Tuning a minibinder against a HocA family protein

A tryptophan sits in a surface loop of this target, next to a valine and a pair of alanines, with charged residues on either side. The target is an immunity 26/phosphotriesterase HocA family protein from the Sinorhizobium/Ensifer group, possibly just one domain of it. All structures and changes in binding described here were computed, not measured.

Target sequence: MAKKQALTGDFVEIKLKEGVYCFARVLREPYFAFYDACSEDTQEVEELAARTVMFKLAVMNRALGSGRWRVIGHRPLEEELQLPIKTFRQDAISRKLYVYVDGQERPATREECEGLERAAVWDPEHVEDRLRDHYAGVPNKWTESLKLKADAKVAPTPQ

Starting 63-residue binder: QSLFSPEINFYLYRIKKKLKEKGISLKEYYNIYDFFKKELKKGKSEKEFIELIEELLKVLENI

Backbone model:
Amino acid sequence: MAKKQALTGDFVEIKLKEGVYCFARVLREPYFAFYDACSEDTQEVEELAARTVMFKLAVMNRALGSGRWRVIGHRPLEEELQLPIKTFRQDAISRKLYVYVDGQERPATREECEGLERAAVWDPEHVEDRLRDHYAGVPNKWTESLKLKADAKVAPTPQ
Amino acid sequence: QSLFSPEINFYLYRIKKKLKEKGISLKEYYNIYDFFKKELKKGKSEKEFIELIEELLKVLENI
Repeated sequence: MAKKQALTGDFVEIKLKEGVYCFARVLREPYFAFYDACSEDTQEVEELAARTVMFKLAVMNRALGSGRWRVIGHRPLEEELQLPIKTFRQDAISRKLYVYVDGQERPATREECEGLERAAVWDPEHVEDRLRDHYAGVPNKWTESLKLKADAKVAPTPQ
Repeated sequence: QSLFSPEINFYLYRIKKKLKEKGISLKEYYNIYDFFKKELKKGKSEKEFIELIEELLKVLENI
């Protein structure tokens, strides 16, 4: 059965396990902001809006379309949550780095890419694992695999 | 059941958006998706997929 489409500015509740909930904000498609908030109960949206955003991720539409993540409230987005979200991409063939924003990219230095999320679209199940790992204080395998690696030395081409 | 990494999902998402932008049917996106899903099960590496997708995106840019 079709659910009402989520709106930019919606607050969502994410059940990590029985009695453990985390919270996010719907940004411009396909992005969400994830709050530093984990509790046994649904939070009031005014309290959530005051919390720190831990990270922002692009997520598959089915997170909301299937009803997996529950809309619990709405407020117009704060100006800071409307800012463009920078990510990085590394070309598979040339190995060149790019900053990727809203469908556009430009060449970038390694320094510009440090600290950015890799351009990616997460399945909601993988986001939930990342959230569980975060609150358990352990590394998340997807986050680790997506980090900008220290350059493995390019093996000299035998000539 | 989730077969693709977040990085591959990003490249598939780019294909989907480019097809919509060019007015190409979403059915074509699902044909591409099914093709890549099948090839991944055969053991093709994610790097090889990303290379193919980057080439496809360049082609789509020029039509």

At the start, binder helix 1 lay along the target's R118 to D123 loop, while helix 3 met target R89, D91, A92 and I93. Each round altered the best design so far, which I call the template.

Round 1 tried F10Q/Y13I, and predicted affinity declined sharply. Binder F10 had rested on target Y100, A119 and A120, and Y13 on target V121. The variant had no reliable pose. Losing both rings probably stripped away too much nonpolar surface, though neither change can be blamed alone.

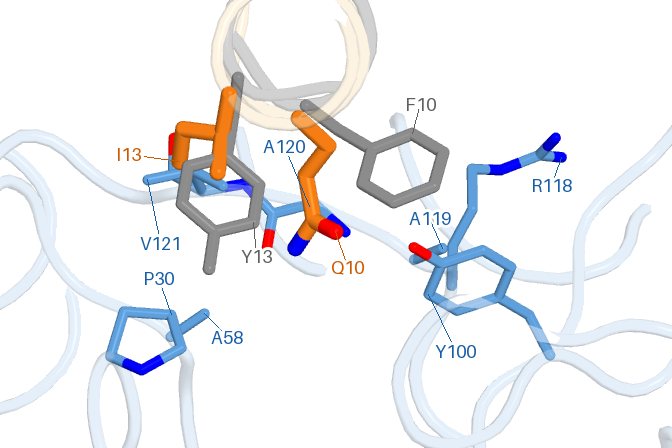
F10Q/Y13I laid onto the earlier pose near target Y100, A119, A120 and V121, with old side chains gray, new ones orange and target residues blue. In every panel, a dashed line is a polar contact in that particular model; the discussion ignores those that don't recur across predictions.

The F10V/E51I variant of round 2 was expected to bind much more weakly than the template. It could not be placed with confidence either. Valine is hydrophobic but may be too short to span the patch F10 covered. What isoleucine did in place of E51, which had touched target I93, is unknown.

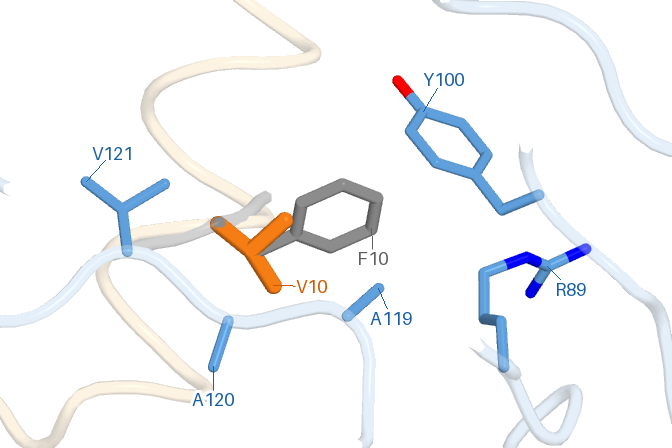
F10V beside target Y100, A119, A120 and V121.

In round 3, the binder with S5T/E7W underperformed the template in the prediction. T5 still touched target W142, but W7 traded the salt bridge to target R118 for packing on L146. Binder Y11, R14 and E54 also lost contacts, suggesting that the new packing was poor compensation.

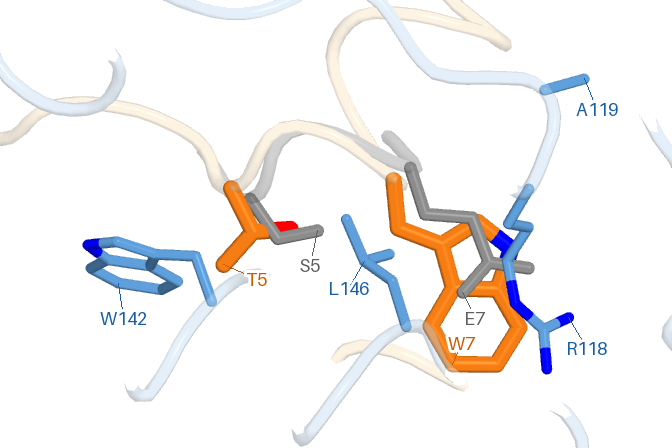
S5T/E7W with target R118, W142 and L146.

Round 4's S5L/E7W was modelled as a far weaker binder than the template, and it had no dependable pose. Only position 5 differed from the previous variant, so alongside W7, leucine apparently suited the spot by target W142 less well than the smaller, polar threonine.

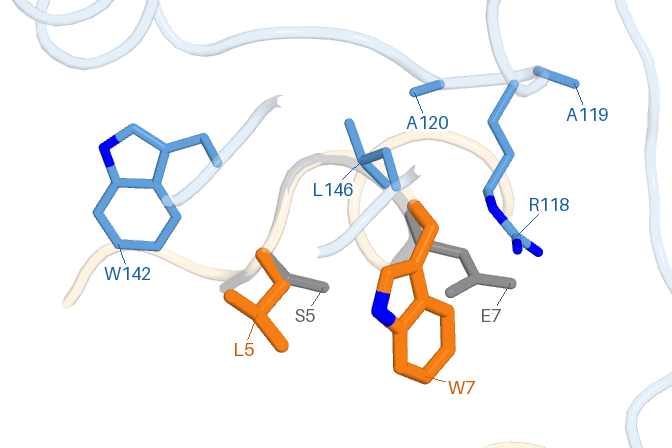
S5L/E7W near target R118, W142 and L146.

With E51Y/E54D in round 5, computed affinity held roughly steady. Y51 took over the contact with target I93. The shorter D54 lost the salt bridge to target R89 and the hydrogen bond to A92's backbone, yet stayed near the like charge of D91. Either those bonds were worth little or the tyrosine offset their loss. The template stayed as it was.

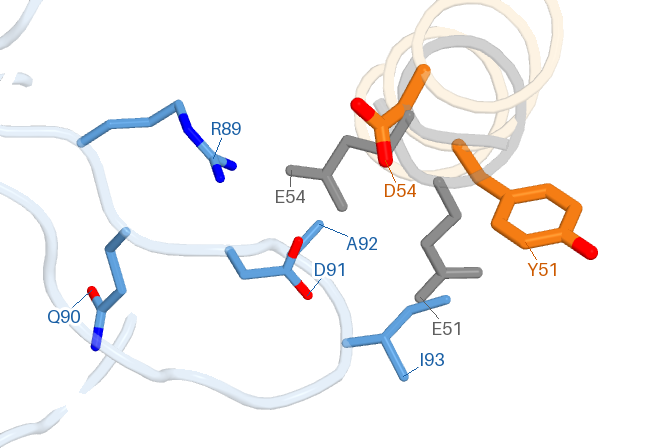
E51Y/E54D facing target R89, D91, A92 and I93.

Round 6 brought F49L, which was expected to bind more strongly than the template. Neither side chain at this helix 3 position made steady contact with the target, and binder R14 lost its packing on target Y100, so the contacts don't explain the gain. The helices may have settled together differently. F49L was carried forward.

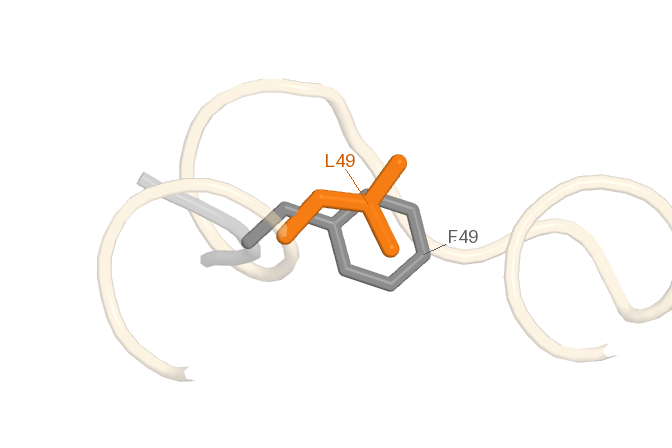
F49L, with no target residue close enough to be drawn.

The round 7 binder, with P6Y/N9Y, fell far short of the template in predicted binding. P6 had nestled against target W122, W142 and L146, with a backbone hydrogen bond to V121, while N9 had hydrogen-bonded to target D123 and V121's backbone. The tyrosines lost these bonds, Y6 left both tryptophans, and the pose shifted. The rings were probably too bulky for such a close fit.

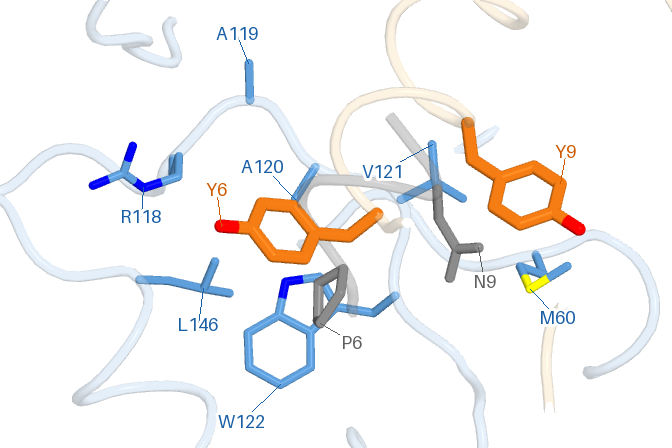
P6Y/N9Y among target M60, R118, A120, V121, W122 and L146.

P6M/Y13L, in round 8, was computed to be a much weaker binder than the template. M6 kept the backbone bond and both tryptophans but lost target L146, and L13 touched target P30 as well as V121. Binder L3 came away from target D123, E125 and H126. With so much contact retained, the size of the drop is hard to explain, though proline's rigidity at the start of a helix may matter.

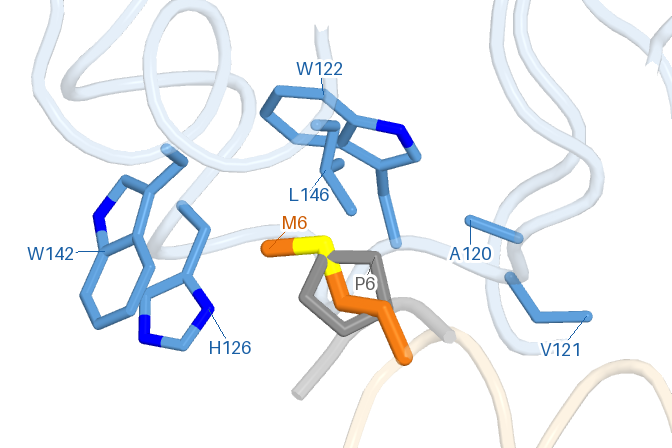
P6M with target V121, W122, H126, W142 and L146.

For P6Y alone, in round 9, predicted affinity declined. Y6 kept the backbone bond to target V121 and added a hydrogen bond to H126, but it lost W142 and the pose shifted. This isolated a cost of replacing the proline with tyrosine. The larger drop in round 7 suggests that N9Y had done further harm.

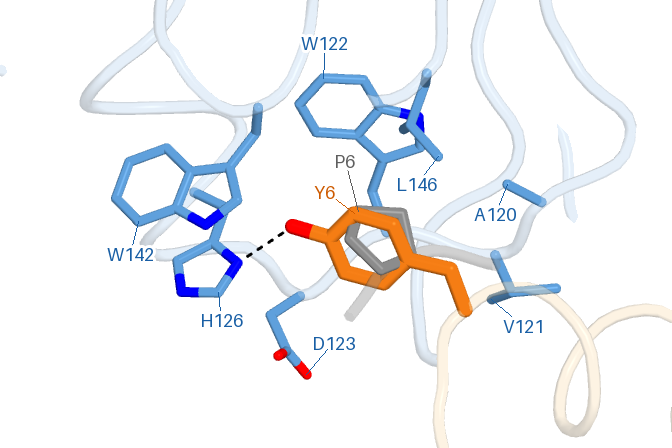
P6Y with target V121, W122, H126, W142 and L146.

Round 10's Y11F/Y13A was expected to show weaker binding than the template. F11 packed on target R89 as the tyrosine had, whereas A13 no longer reached V121. Uncovering that valine is the likelier cause, although the two changes were not separated.

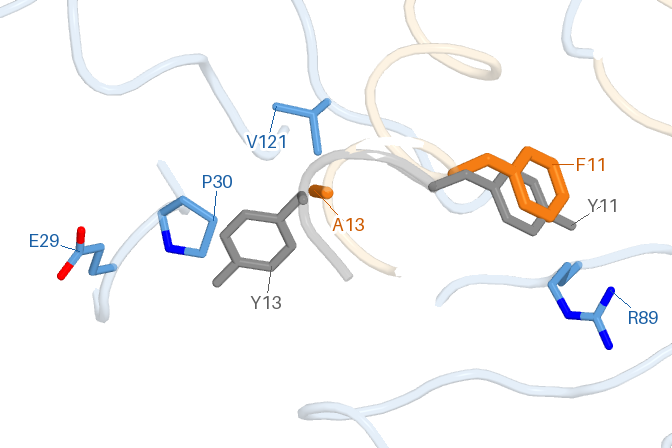
Y11F/Y13A near target P30, R89 and V121.

In round 11, the binder with P6T/Y13R trailed the template badly in the model, and no trustworthy pose emerged. Threonine put a polar group where proline had met the target's tryptophans, and arginine brought a charge to target V121. Either could have spoiled a nonpolar contact.

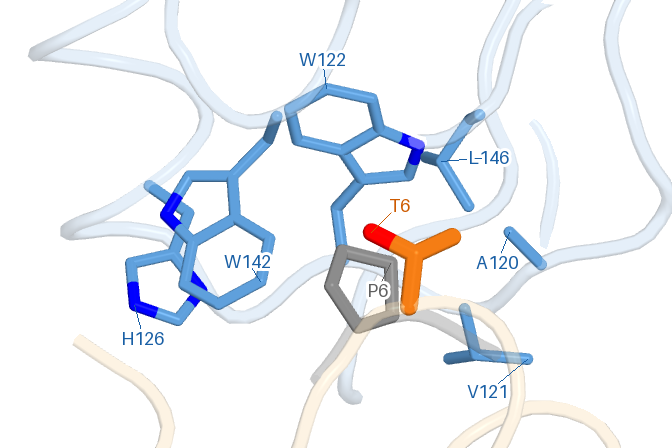
P6T laid onto the earlier pose, near target V121, W122, W142 and L146.

The Y13W variant of round 12 was about the same as the template in predicted binding. Tryptophan lay against target V121 just as tyrosine had, so this position seems to accept a larger ring without profiting from it. Y13 stayed.

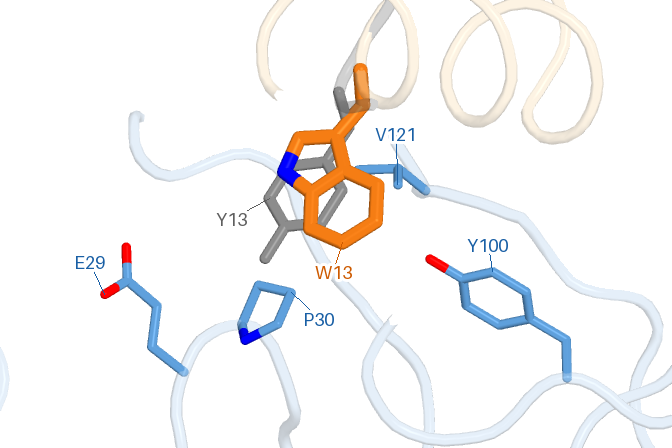
Y13W beside target P30 and V121.

With E7D/F10Q in round 13, computed affinity fell steeply, and the pose was uncertain. Aspartate kept the charge that had paired with target R118 but had less reach, and glutamine removed the ring from target Y100, A119 and A120. Every variant lacking F10 had lost its pose, which points to that residue, though it was never changed alone.

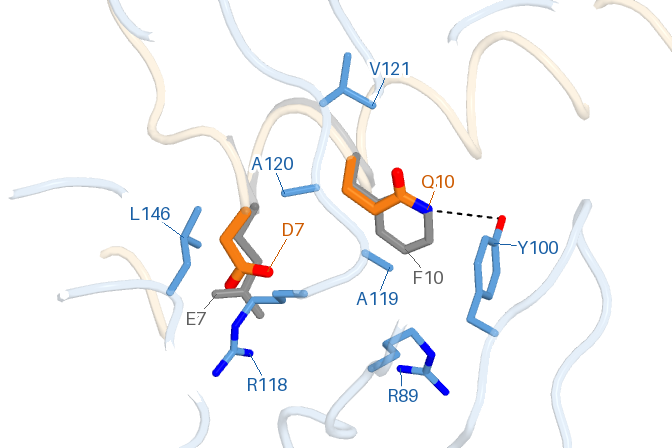
E7D/F10Q near target Y100, R118, A119 and A120.

Round 14 made E51L/E54Q, for which the prediction was stronger binding than the template. E51 had only grazed target I93, whereas L51 packed against both A92 and I93. Q54 gave up the salt bridge to target R89 and made only light contact, but it removed a negative charge next to D91. Better nonpolar packing, less repulsion or both could account for the gain. The pair joined the template.

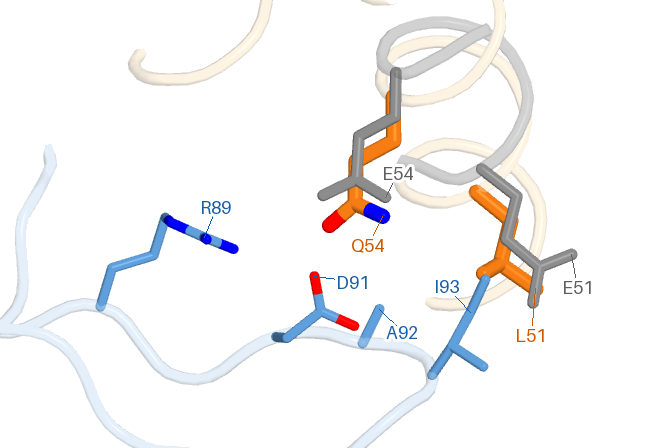
E51L/E54Q facing target R89, D91, A92 and I93.

The binder with I8V/L40F, in round 15, roughly matched the template in modelled binding. Neither position, in helices 1 and 2 respectively, held a steady target contact before or after. Binder L3 let go of target D123, E125 and H126 while S2 picked up D123, at no evident net cost. These changes were not kept.

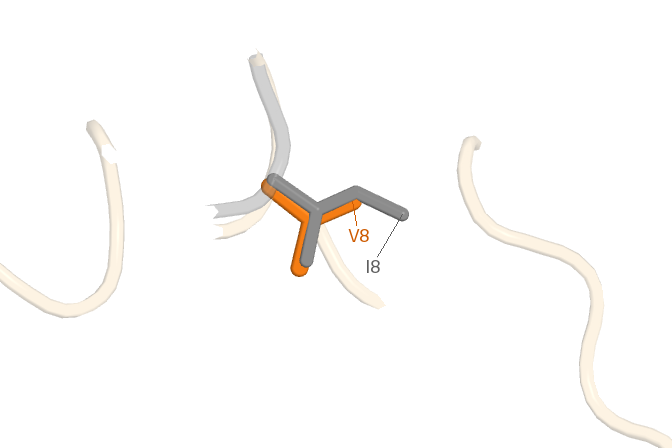
I8V, with no target residue near enough to be drawn.

Q1S/K18E, in round 16, was predicted to be a stronger binder than the template. S1 brushed target R62, D123 and E125, where Q1 had made no lasting contact, and position 18 stayed clear of the target. Elsewhere, binder Q54 settled onto target D91 and A92, L3 lost its contacts, and binder E55 came near D91's like charge. These mixed shifts offer no clear explanation. Both changes were carried forward.

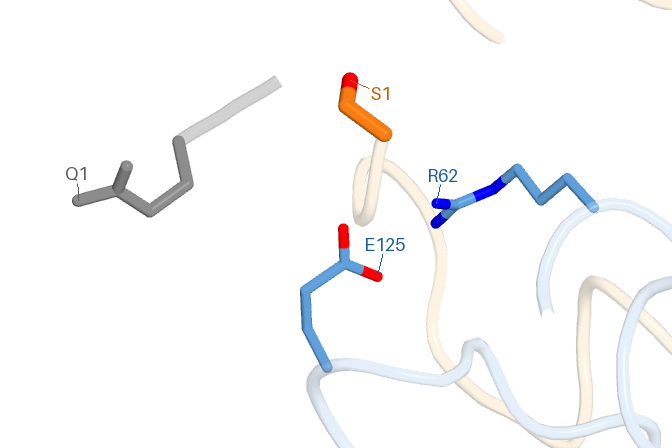
Q1S near target R62 and E125, with the old binder laid onto the new pose.

For P6A/Q54P in round 17, predicted affinity dropped heavily. A6 kept the backbone bond to target V121 but lost the packing on W122, W142 and L146, and binder N9 lost its hydrogen bonds. P54 gave up glutamine's hydrogen bonds to target D91 and A92's backbone, and a proline could also distort helix 3. Both parts of the interface suffered together.

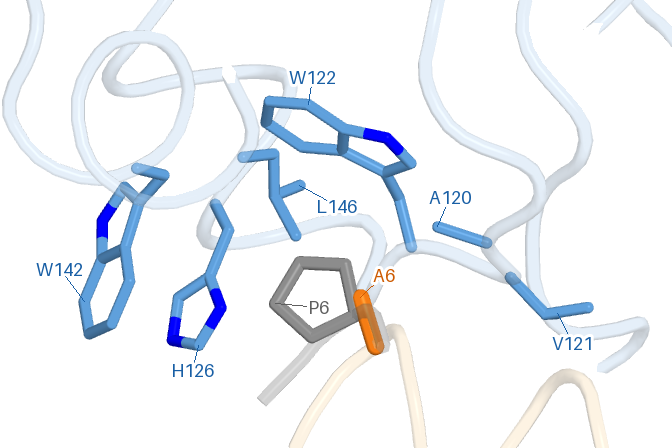
P6A near target V121, W122, W142 and L146.

Round 18's E7F/E55D was expected to bind far more weakly than the template. F7 packed on target R118 and L146 but could not form the salt bridge, and D55 lost touch with target I93. Binder Y11 and R14 also came off target R89 and Y100, echoing round 3 and suggesting that a ring at position 7 unsettles helix 1.

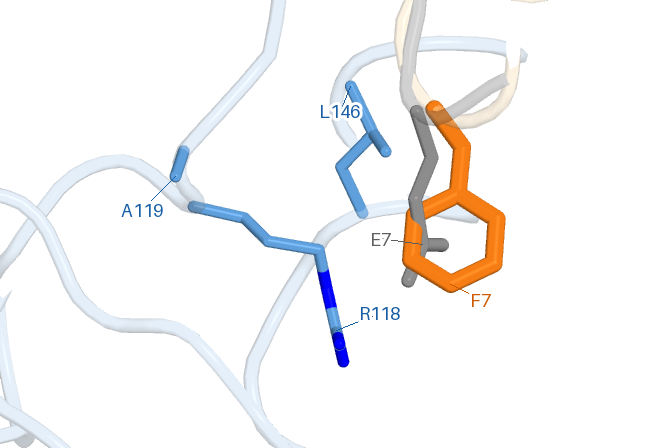
E7F beside target R118, A119 and L146.

The best design overall came from round 16. It carried Q1S/K18E/F49L/E51L/E54Q and was predicted to bind far better than the start, with a confidently modelled interface.

Final binder: SSLFSPEINFYLYRIKKELKEKGISLKEYYNIYDFFKKELKKGKSEKELILLIQELLKVLENI

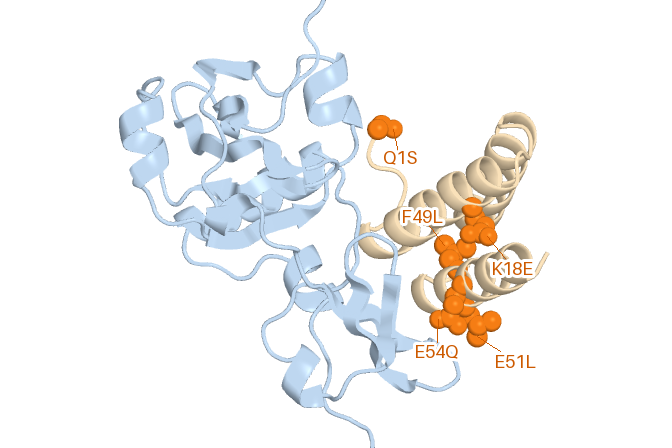
The whole final complex, with the target pale blue, the binder pale orange and side chains that differ from the start as orange spheres.

For this target, the predictions favor a compact proline at binder position 6 against target W122, W142 and L146, and a phenylalanine at 10 over target Y100, A119 and A120. They also favor a small polar residue at 5, glutamate at 7 to pair with target R118, asparagine at 9 to hydrogen-bond with target V121 and D123, and tyrosine or tryptophan at 13 to cover V121. Much of that evidence came from paired changes.

On helix 3, they favor leucine at 51 against target I93 together with neutral glutamine at 54 beside target D91, plus leucine at 49, away from the interface. The things to avoid appear to be replacing P6, putting a smaller or polar side chain at 10, placing rings at 7 or 9, and introducing proline into helix 3.